# Refining a nanobody against a bacterial nucleotidyl transferase domain protein

The target was a bacterial polymerase nucleotidyl transferase domain-containing protein.

Target sequence: MKHLNQQAIDQLVQTIVQEVDPETVILFGYHARGDARPDSDVDVMVIEQEPFSAQRSRRAEFSRLSAALREFPSALDILLYSCEEFDYWKDSPNHVVGRAQREGKVLHVRH

Starting nanobody, numbered sequentially along the chain: QVQLVESGGGLVQAGGSLRLSCAASGYTDSIDAYGWFRQAPGKEREGVAAMMTYNGRTLYADSVKGRFTISRDKGKNTVYLQMDSLKPEDTATYYCAADSSPGYWDDPEHWGQGTQVTVSS

Modelled complex:
């Protein structure tokens, strides 16, 4: 269970969609580039329409997603961004959003 | 890589003011948020103020709200903490911090060395 397969990816995406109904889910990092080791973290960016605020806590949503994905067979690194934040950083050479835009594999787009 | 260097700490009487500065260098265009933490003797380190890079929105601890103001000079890559109406309980080591991952702000990746603020009665 240390190698990421398509069935695990499909279940990951399905769980994220059920929990937060995101605009986009992007796989990035070593797994997106195809040079991952079996023990590499799975890096996932979840992009949501509504901005985060005091009333819409990023930390609370991260905790809920982490709990829902507790049984995922690899270590997950989940990054949550709003569409506004993604649009702000997407062309940055040094920001993680910019790297995800350039290197990432889109796993889901809301219809 | 990001480096943070604080300055401006010192001894001040209650009711007084201080302005802390934090000079940021390196890949600062990768930083989602800047802010200030403090740690008093015998207490846990606590967040004081934060500012999101993308929209400038600020967040303050209840204990400093209305007295402290975080600001940023983008051209100088410098973050400030203006501290007014200081109280003895504000005595602490103050740390500048920067977070290059989204919005959790409970474990920033980059830290300065700290500057001492002492507020006397």

All structures and outcomes here are computed predictions rather than measurements, and real binding may differ.

## Round 1: Gly103→Leu

Gly103, in the binder's CDR3 loop, only grazed target Arg58. With leucine there, the design scored below the parent, the best design so far. Leu103 lay against target Arg58 and Phe62, so lost contact was not the explanation. The loop may need glycine's small size or backbone freedom.

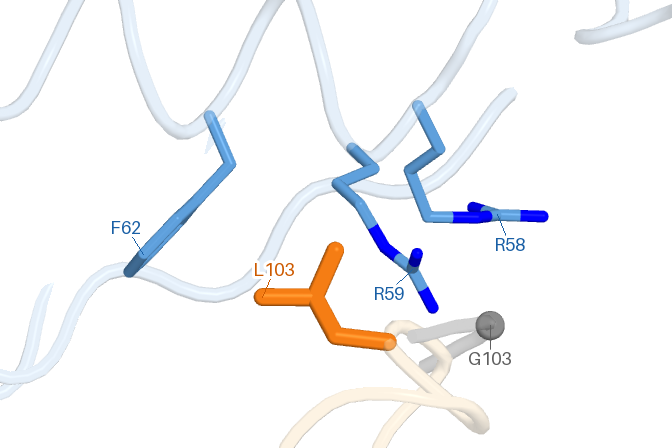
Gly103→Leu, with the old side chain in gray, the new one in orange, and target Arg58, Arg59 and Phe62 in blue. Each close-up shows one of several predicted models, with close polar atoms joined by dashes; the text counts only contacts that most of the models share.

## Round 2: Tyr54→Pro

Tyr54, in CDR2, rested on Glu84, Glu85 and Tyr88 of a target helix. The proline variant scored far below the parent and could not be placed reliably on the target. Proline removes the aromatic ring and restricts the backbone, and either effect could have been responsible.

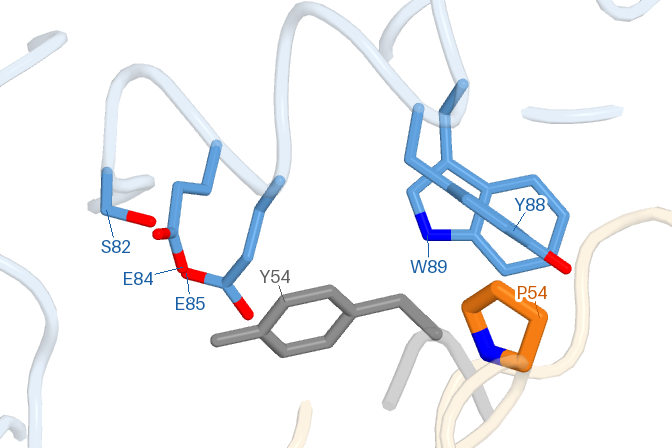
Tyr54→Pro, laid onto the parent's pose, beside target Glu84, Glu85 and Tyr88.

## Round 3: Tyr104→Val

In CDR3, Tyr104 packed against target Arg58 and Phe62, and its backbone hydrogen-bonded to target Arg59. Valine scored below the parent. It kept no stable contact with the target, perhaps because a small, branched residue supports this loop's shape less well than a large aromatic one.

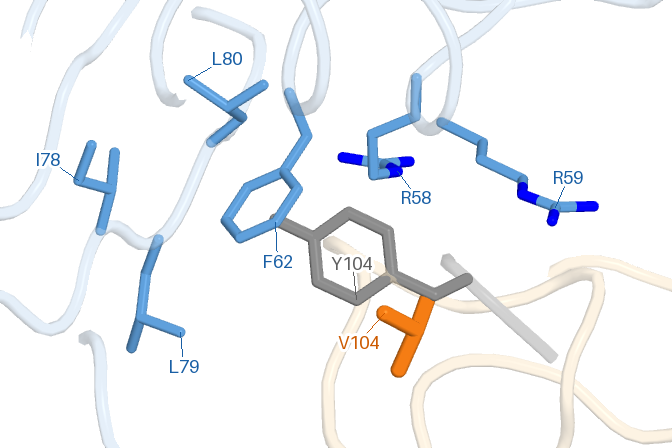
Tyr104→Val near target Arg58, Arg59 and Phe62.

## Round 4: Tyr27→Met

Tyr27, in CDR1, made only glancing contact with Asn94 in a target loop. The methionine variant scored above the parent and replaced it. Met27 settled against Asn94, and binder Asp29 gained a hydrogen bond to target Ser92. A flexible side chain probably let the two loops fit together better than a rigid ring had.

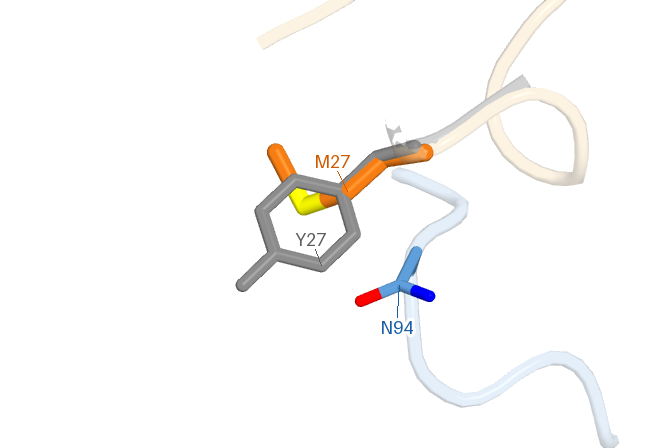
Tyr27→Met beside target Asn94.

## Round 5: Tyr54→Pro

In the new parent, binder Tyr54 hydrogen-bonded to target Glu84 while still lying across Glu84, Glu85 and Tyr88. Proline again scored far below the parent, with no dependable pose. The improved CDR1 apparently could not compensate for disrupting CDR2.

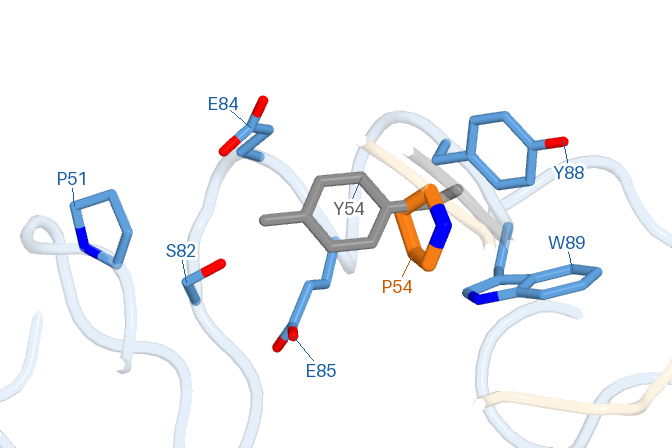
Tyr54→Pro with target Glu84, Glu85, Tyr88 and Trp89.

## Round 6: Met52→Pro

Met52, in CDR2, brushed target Arg58 and Glu85. This change scored far below the parent and left the binder's placement uncertain. Such light contacts hardly explained so large a loss. More likely, proline distorted the backbone leading to binder Tyr54.

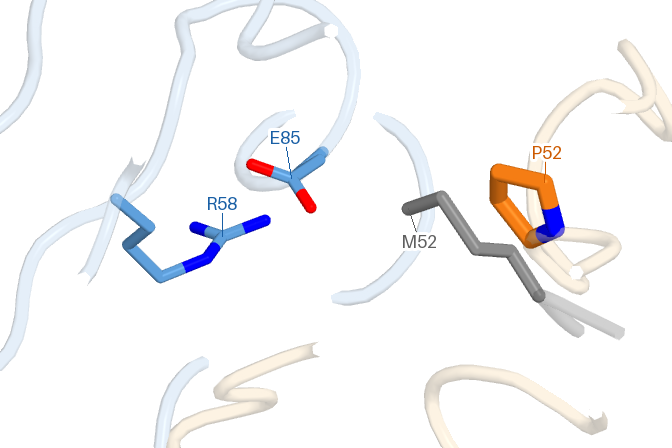
Met52→Pro near target Arg58 and Glu85.

## Round 7: Pro102→Ile + Asp106→Glu

In CDR3, Pro102 sat against target Arg58, Leu79 and Tyr81, while Asp106 formed a salt bridge with target Arg59. Together the changes scored below the parent.

Glu106 preserved the salt bridge, but Ile102 retained only Arg58, and binder Asp29 lost its bond to target Ser92. Losing proline's fit against the target strand was a plausible cause, although neither change was tested alone.

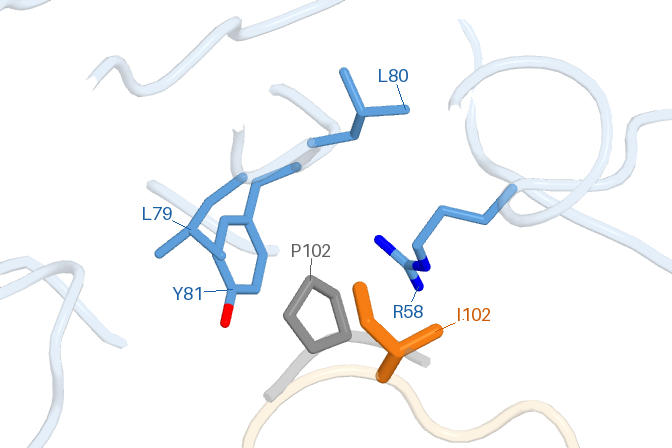
Pro102→Ile with target Arg58, Leu79 and Tyr81.

## Round 8: Tyr54→Gly

This change removed the binder side chain that covered target Glu84, Glu85 and Tyr88 and hydrogen-bonded to Glu84. The design scored far below the parent, and no reliable pose emerged. Since flexible glycine fared like rigid proline, the missing tyrosine side chain was the likely common cause.

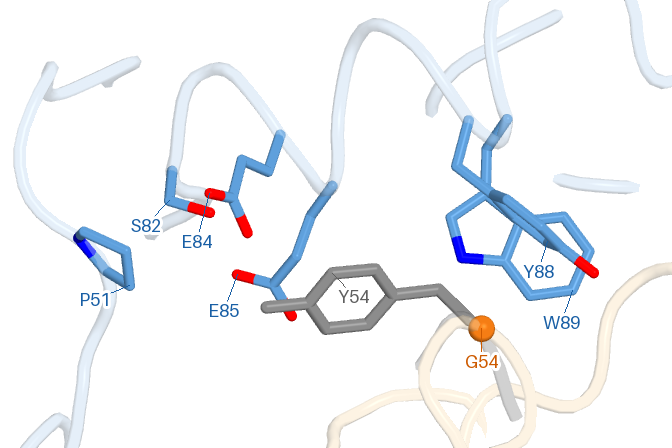
Tyr54→Gly, laid onto the parent's pose, near target Glu84, Glu85 and Tyr88.

## Round 9: Thr53→Val

Thr53, in CDR2, leaned on target Trp89. Valine scored above the parent and was carried forward with Met27. It kept the Trp89 contact, and binder Asp29 gained a hydrogen bond to the backbone of target Asn94. Valine has threonine's shape with a methyl in place of the hydroxyl, which probably suited the largely nonpolar tryptophan ring.

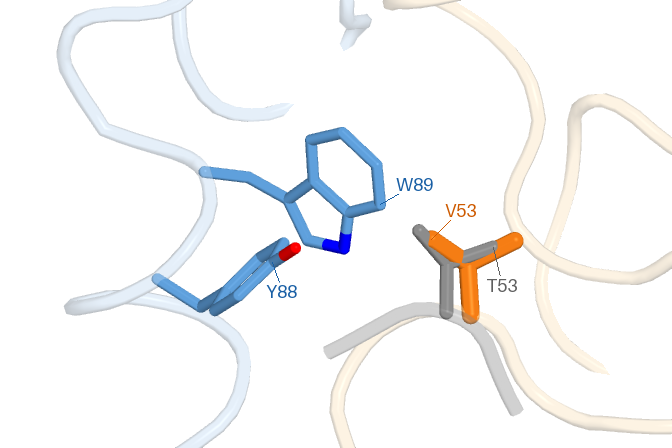
Thr53→Val beside target Tyr88 and Trp89.

## Round 10: Arg57→Met + Tyr104→Ala

In this parent, Arg57 of CDR2 touched target Ser53, while binder Tyr104 met target Arg59 through packing and a backbone hydrogen bond. The pair scored below the parent.

Met57 only skimmed target Phe52, Ala104 made no lasting contact, and binder Asp29 lost its bond to the target Asn94 backbone. Shrinking position 104 echoed round 3, but either change could have contributed.

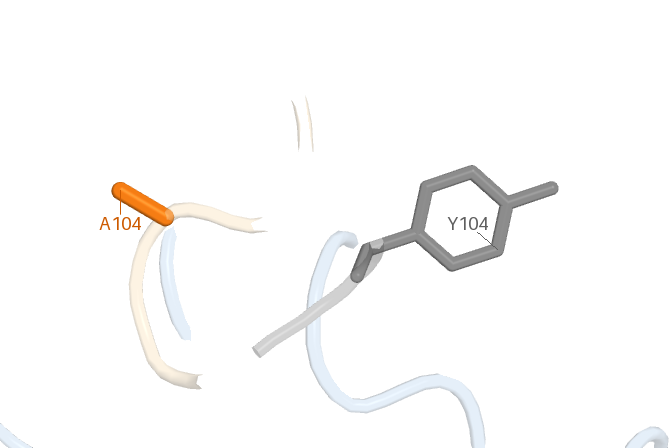
Tyr104→Ala, with the old binder laid onto the new pose and no target residue close enough to draw.

## Round 11: Tyr54→Phe

Binder Tyr54 lay on target Glu84, Glu85 and Tyr88, and this change removed only its hydroxyl. The variant scored below the parent. Phe54 touched the same residues, so the contacts did not explain the drop. The hydroxyl may suit this acidic patch: it had bonded to Glu84 in the previous parent, though not in this one.

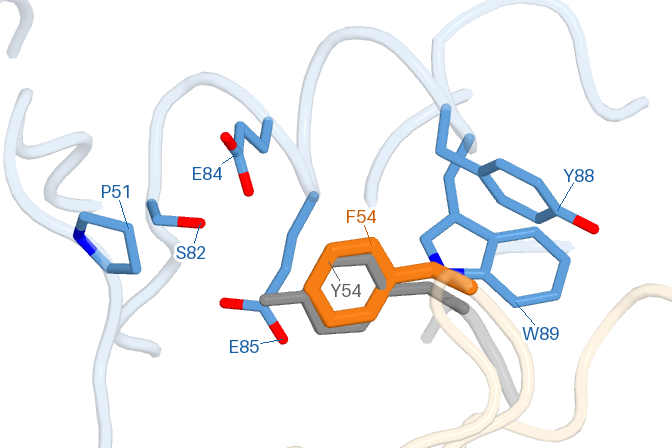
Tyr54→Phe with target Glu84, Glu85 and Tyr88.

## Round 12: Ser101→Arg

Ser101, in CDR3, lightly touched target Leu79 and Tyr81. Arginine scored about level with the parent and was not kept. It packed against Leu79 and formed a salt bridge with target Asp77. The cost of ordering a long, charged side chain and drawing it out of water may have offset those gains.

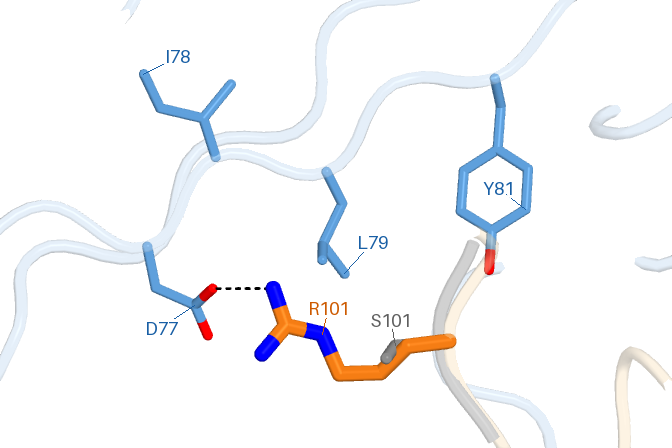
Ser101→Arg near target Asp77, Leu79 and Tyr81.

## Round 13: Tyr54→Ala

The side chain of binder Tyr54, spanning target Glu84, Glu85 and Tyr88, was trimmed to a methyl group. The result scored far below the parent.

Ala54 still reached Glu85 and Tyr88 but not Glu84, and binder Asp29 lost its bonds to target Ser92 and the Asn94 backbone. The ring may therefore help position CDR1 as well as CDR2.

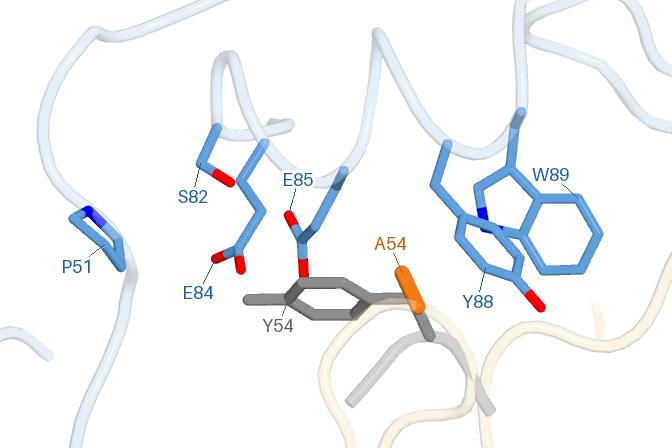
Tyr54→Ala beside target Glu84, Glu85 and Tyr88.

## Round 14: Tyr104→Trp + Trp105→Leu

In CDR3, Tyr104 packed against target Arg59 and bonded to it through the backbone, whereas Trp105 had no consistent target contact. The double change scored above the parent, and both residues were carried forward.

Neither new residue held a steady contact with the target. Elsewhere, binder Asp32 gained packing against target His95 and lost its hydrogen bond to target Trp89. These shifts did not clearly explain the gain. CDR3 may have adopted a more favorable shape, but neither change could be credited alone.

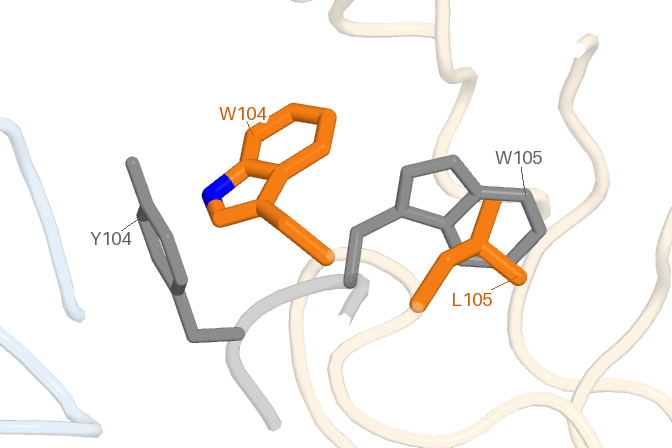
Tyr104→Trp + Trp105→Leu, with the old binder laid onto the new pose and no target residue close enough to draw.

## Round 15: Tyr54→His + Gly103→Glu

Binder Tyr54 again hydrogen-bonded to target Glu84 and covered Glu84, Glu85 and Tyr88, while binder Gly103 grazed target Arg58. This combination scored far below the parent.

His54 kept the packing without the hydrogen bond, and Glu103 formed a salt bridge with Arg58. Binder Asp32 regained its bond to target Trp89, but binder Pro102 lost contact with target Leu79. Both altered positions had been sensitive before, so both may have contributed.

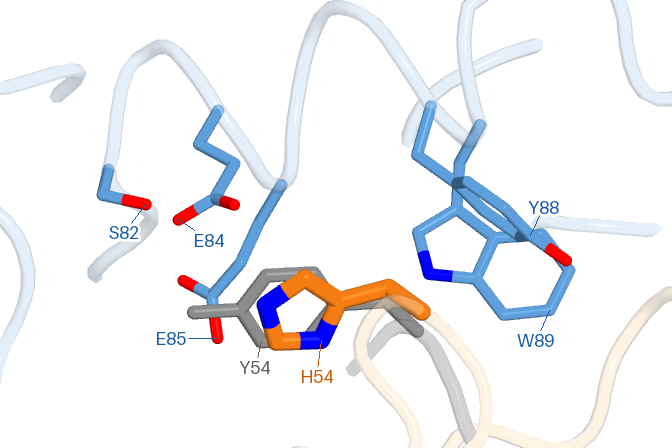
Tyr54→His with target Glu84, Glu85 and Tyr88.

## Round 16: Met27→Tyr + Tyr54→Gly

Binder Met27 rested on target Asn94, and binder Tyr54 engaged target Glu84, Glu85 and Tyr88. Changing both gave a design that scored far below the parent and had no trustworthy pose. Gly54 alone had done likewise in round 8, so it probably sufficed here, although reversing round 4 may have added to the loss.

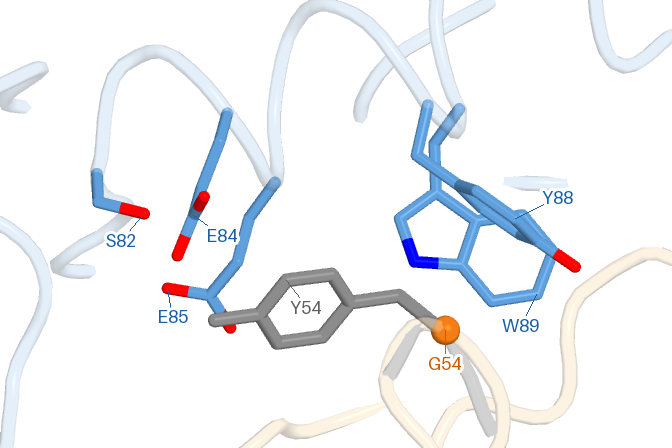
Tyr54→Gly, laid onto the parent's pose, beside target Glu84, Glu85 and Tyr88.

## Round 17: Pro102→Lys

Pro102, in CDR3, nestled against target Arg58, Leu79 and Tyr81. Lysine scored below the parent. It kept only a faint contact with Arg58, and hydrogen bonds were lost from binder Asp29 to the target Asn94 backbone and from binder Tyr54 to target Glu84. As round 7 had suggested, proline's compact ring seemed to fit best here.

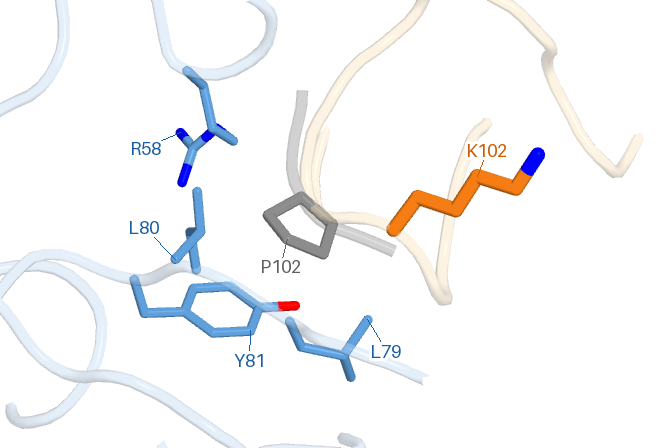
Pro102→Lys near target Arg58, Leu79 and Tyr81.

## The final design and what the target wants

The best design came from round 14 and carried Tyr27→Met + Thr53→Val + Tyr104→Trp + Trp105→Leu. It scored far above the starting nanobody, with a confidently predicted interface.

Final sequence: QVQLVESGGGLVQAGGSLRLSCAASGMTDSIDAYGWFRQAPGKEREGVAAMMVYNGRTLYADSVKGRFTISRDKGKNTVYLQMDSLKPEDTATYYCAADSSPGWLDDPEHWGQGTQVTVSS

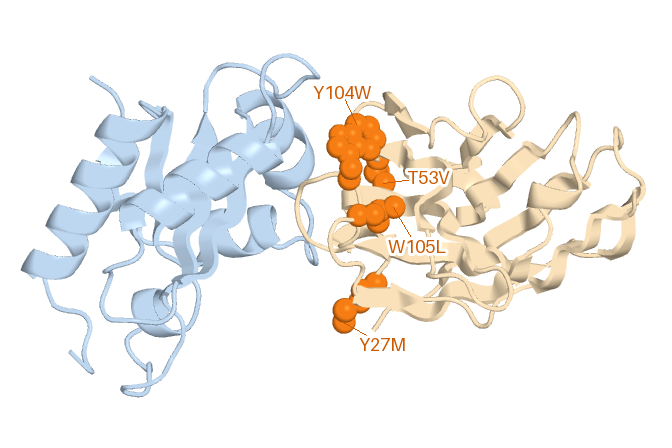
The final complex, with the target in pale blue, the binder in pale orange and side chains that differ from the start as orange spheres.

In CDR2, the predictions favor tyrosine at 54, with its ring on target Glu84, Glu85 and Tyr88 and its hydroxyl available to Glu84. Beside it, they prefer nonpolar Val53 against target Trp89.

In CDR1, they favor flexible Met27 against target Asn94, which binder Ser30 also touches. Binder Asp29 hydrogen-bonds to target Ser92 and Asn94, and binder Asp32 to target Tyr81 and His95, although these polar binder residues were never varied.

In CDR3, the favored arrangement has compact Pro102 against target Arg58, Leu79 and Tyr81, glycine at 103, and an acidic residue at 106 paired with target Arg59. A large aromatic residue appears preferable at binder position 104, with tryptophan tested only alongside Leu105.

The predictions argue against replacing binder Tyr54 or Pro102, putting proline at 52, enlarging Gly103 or shrinking residue 104. They also caution against judging a change by its added contacts, since new packing or salt bridges at binder positions 101 and 103 brought no better design.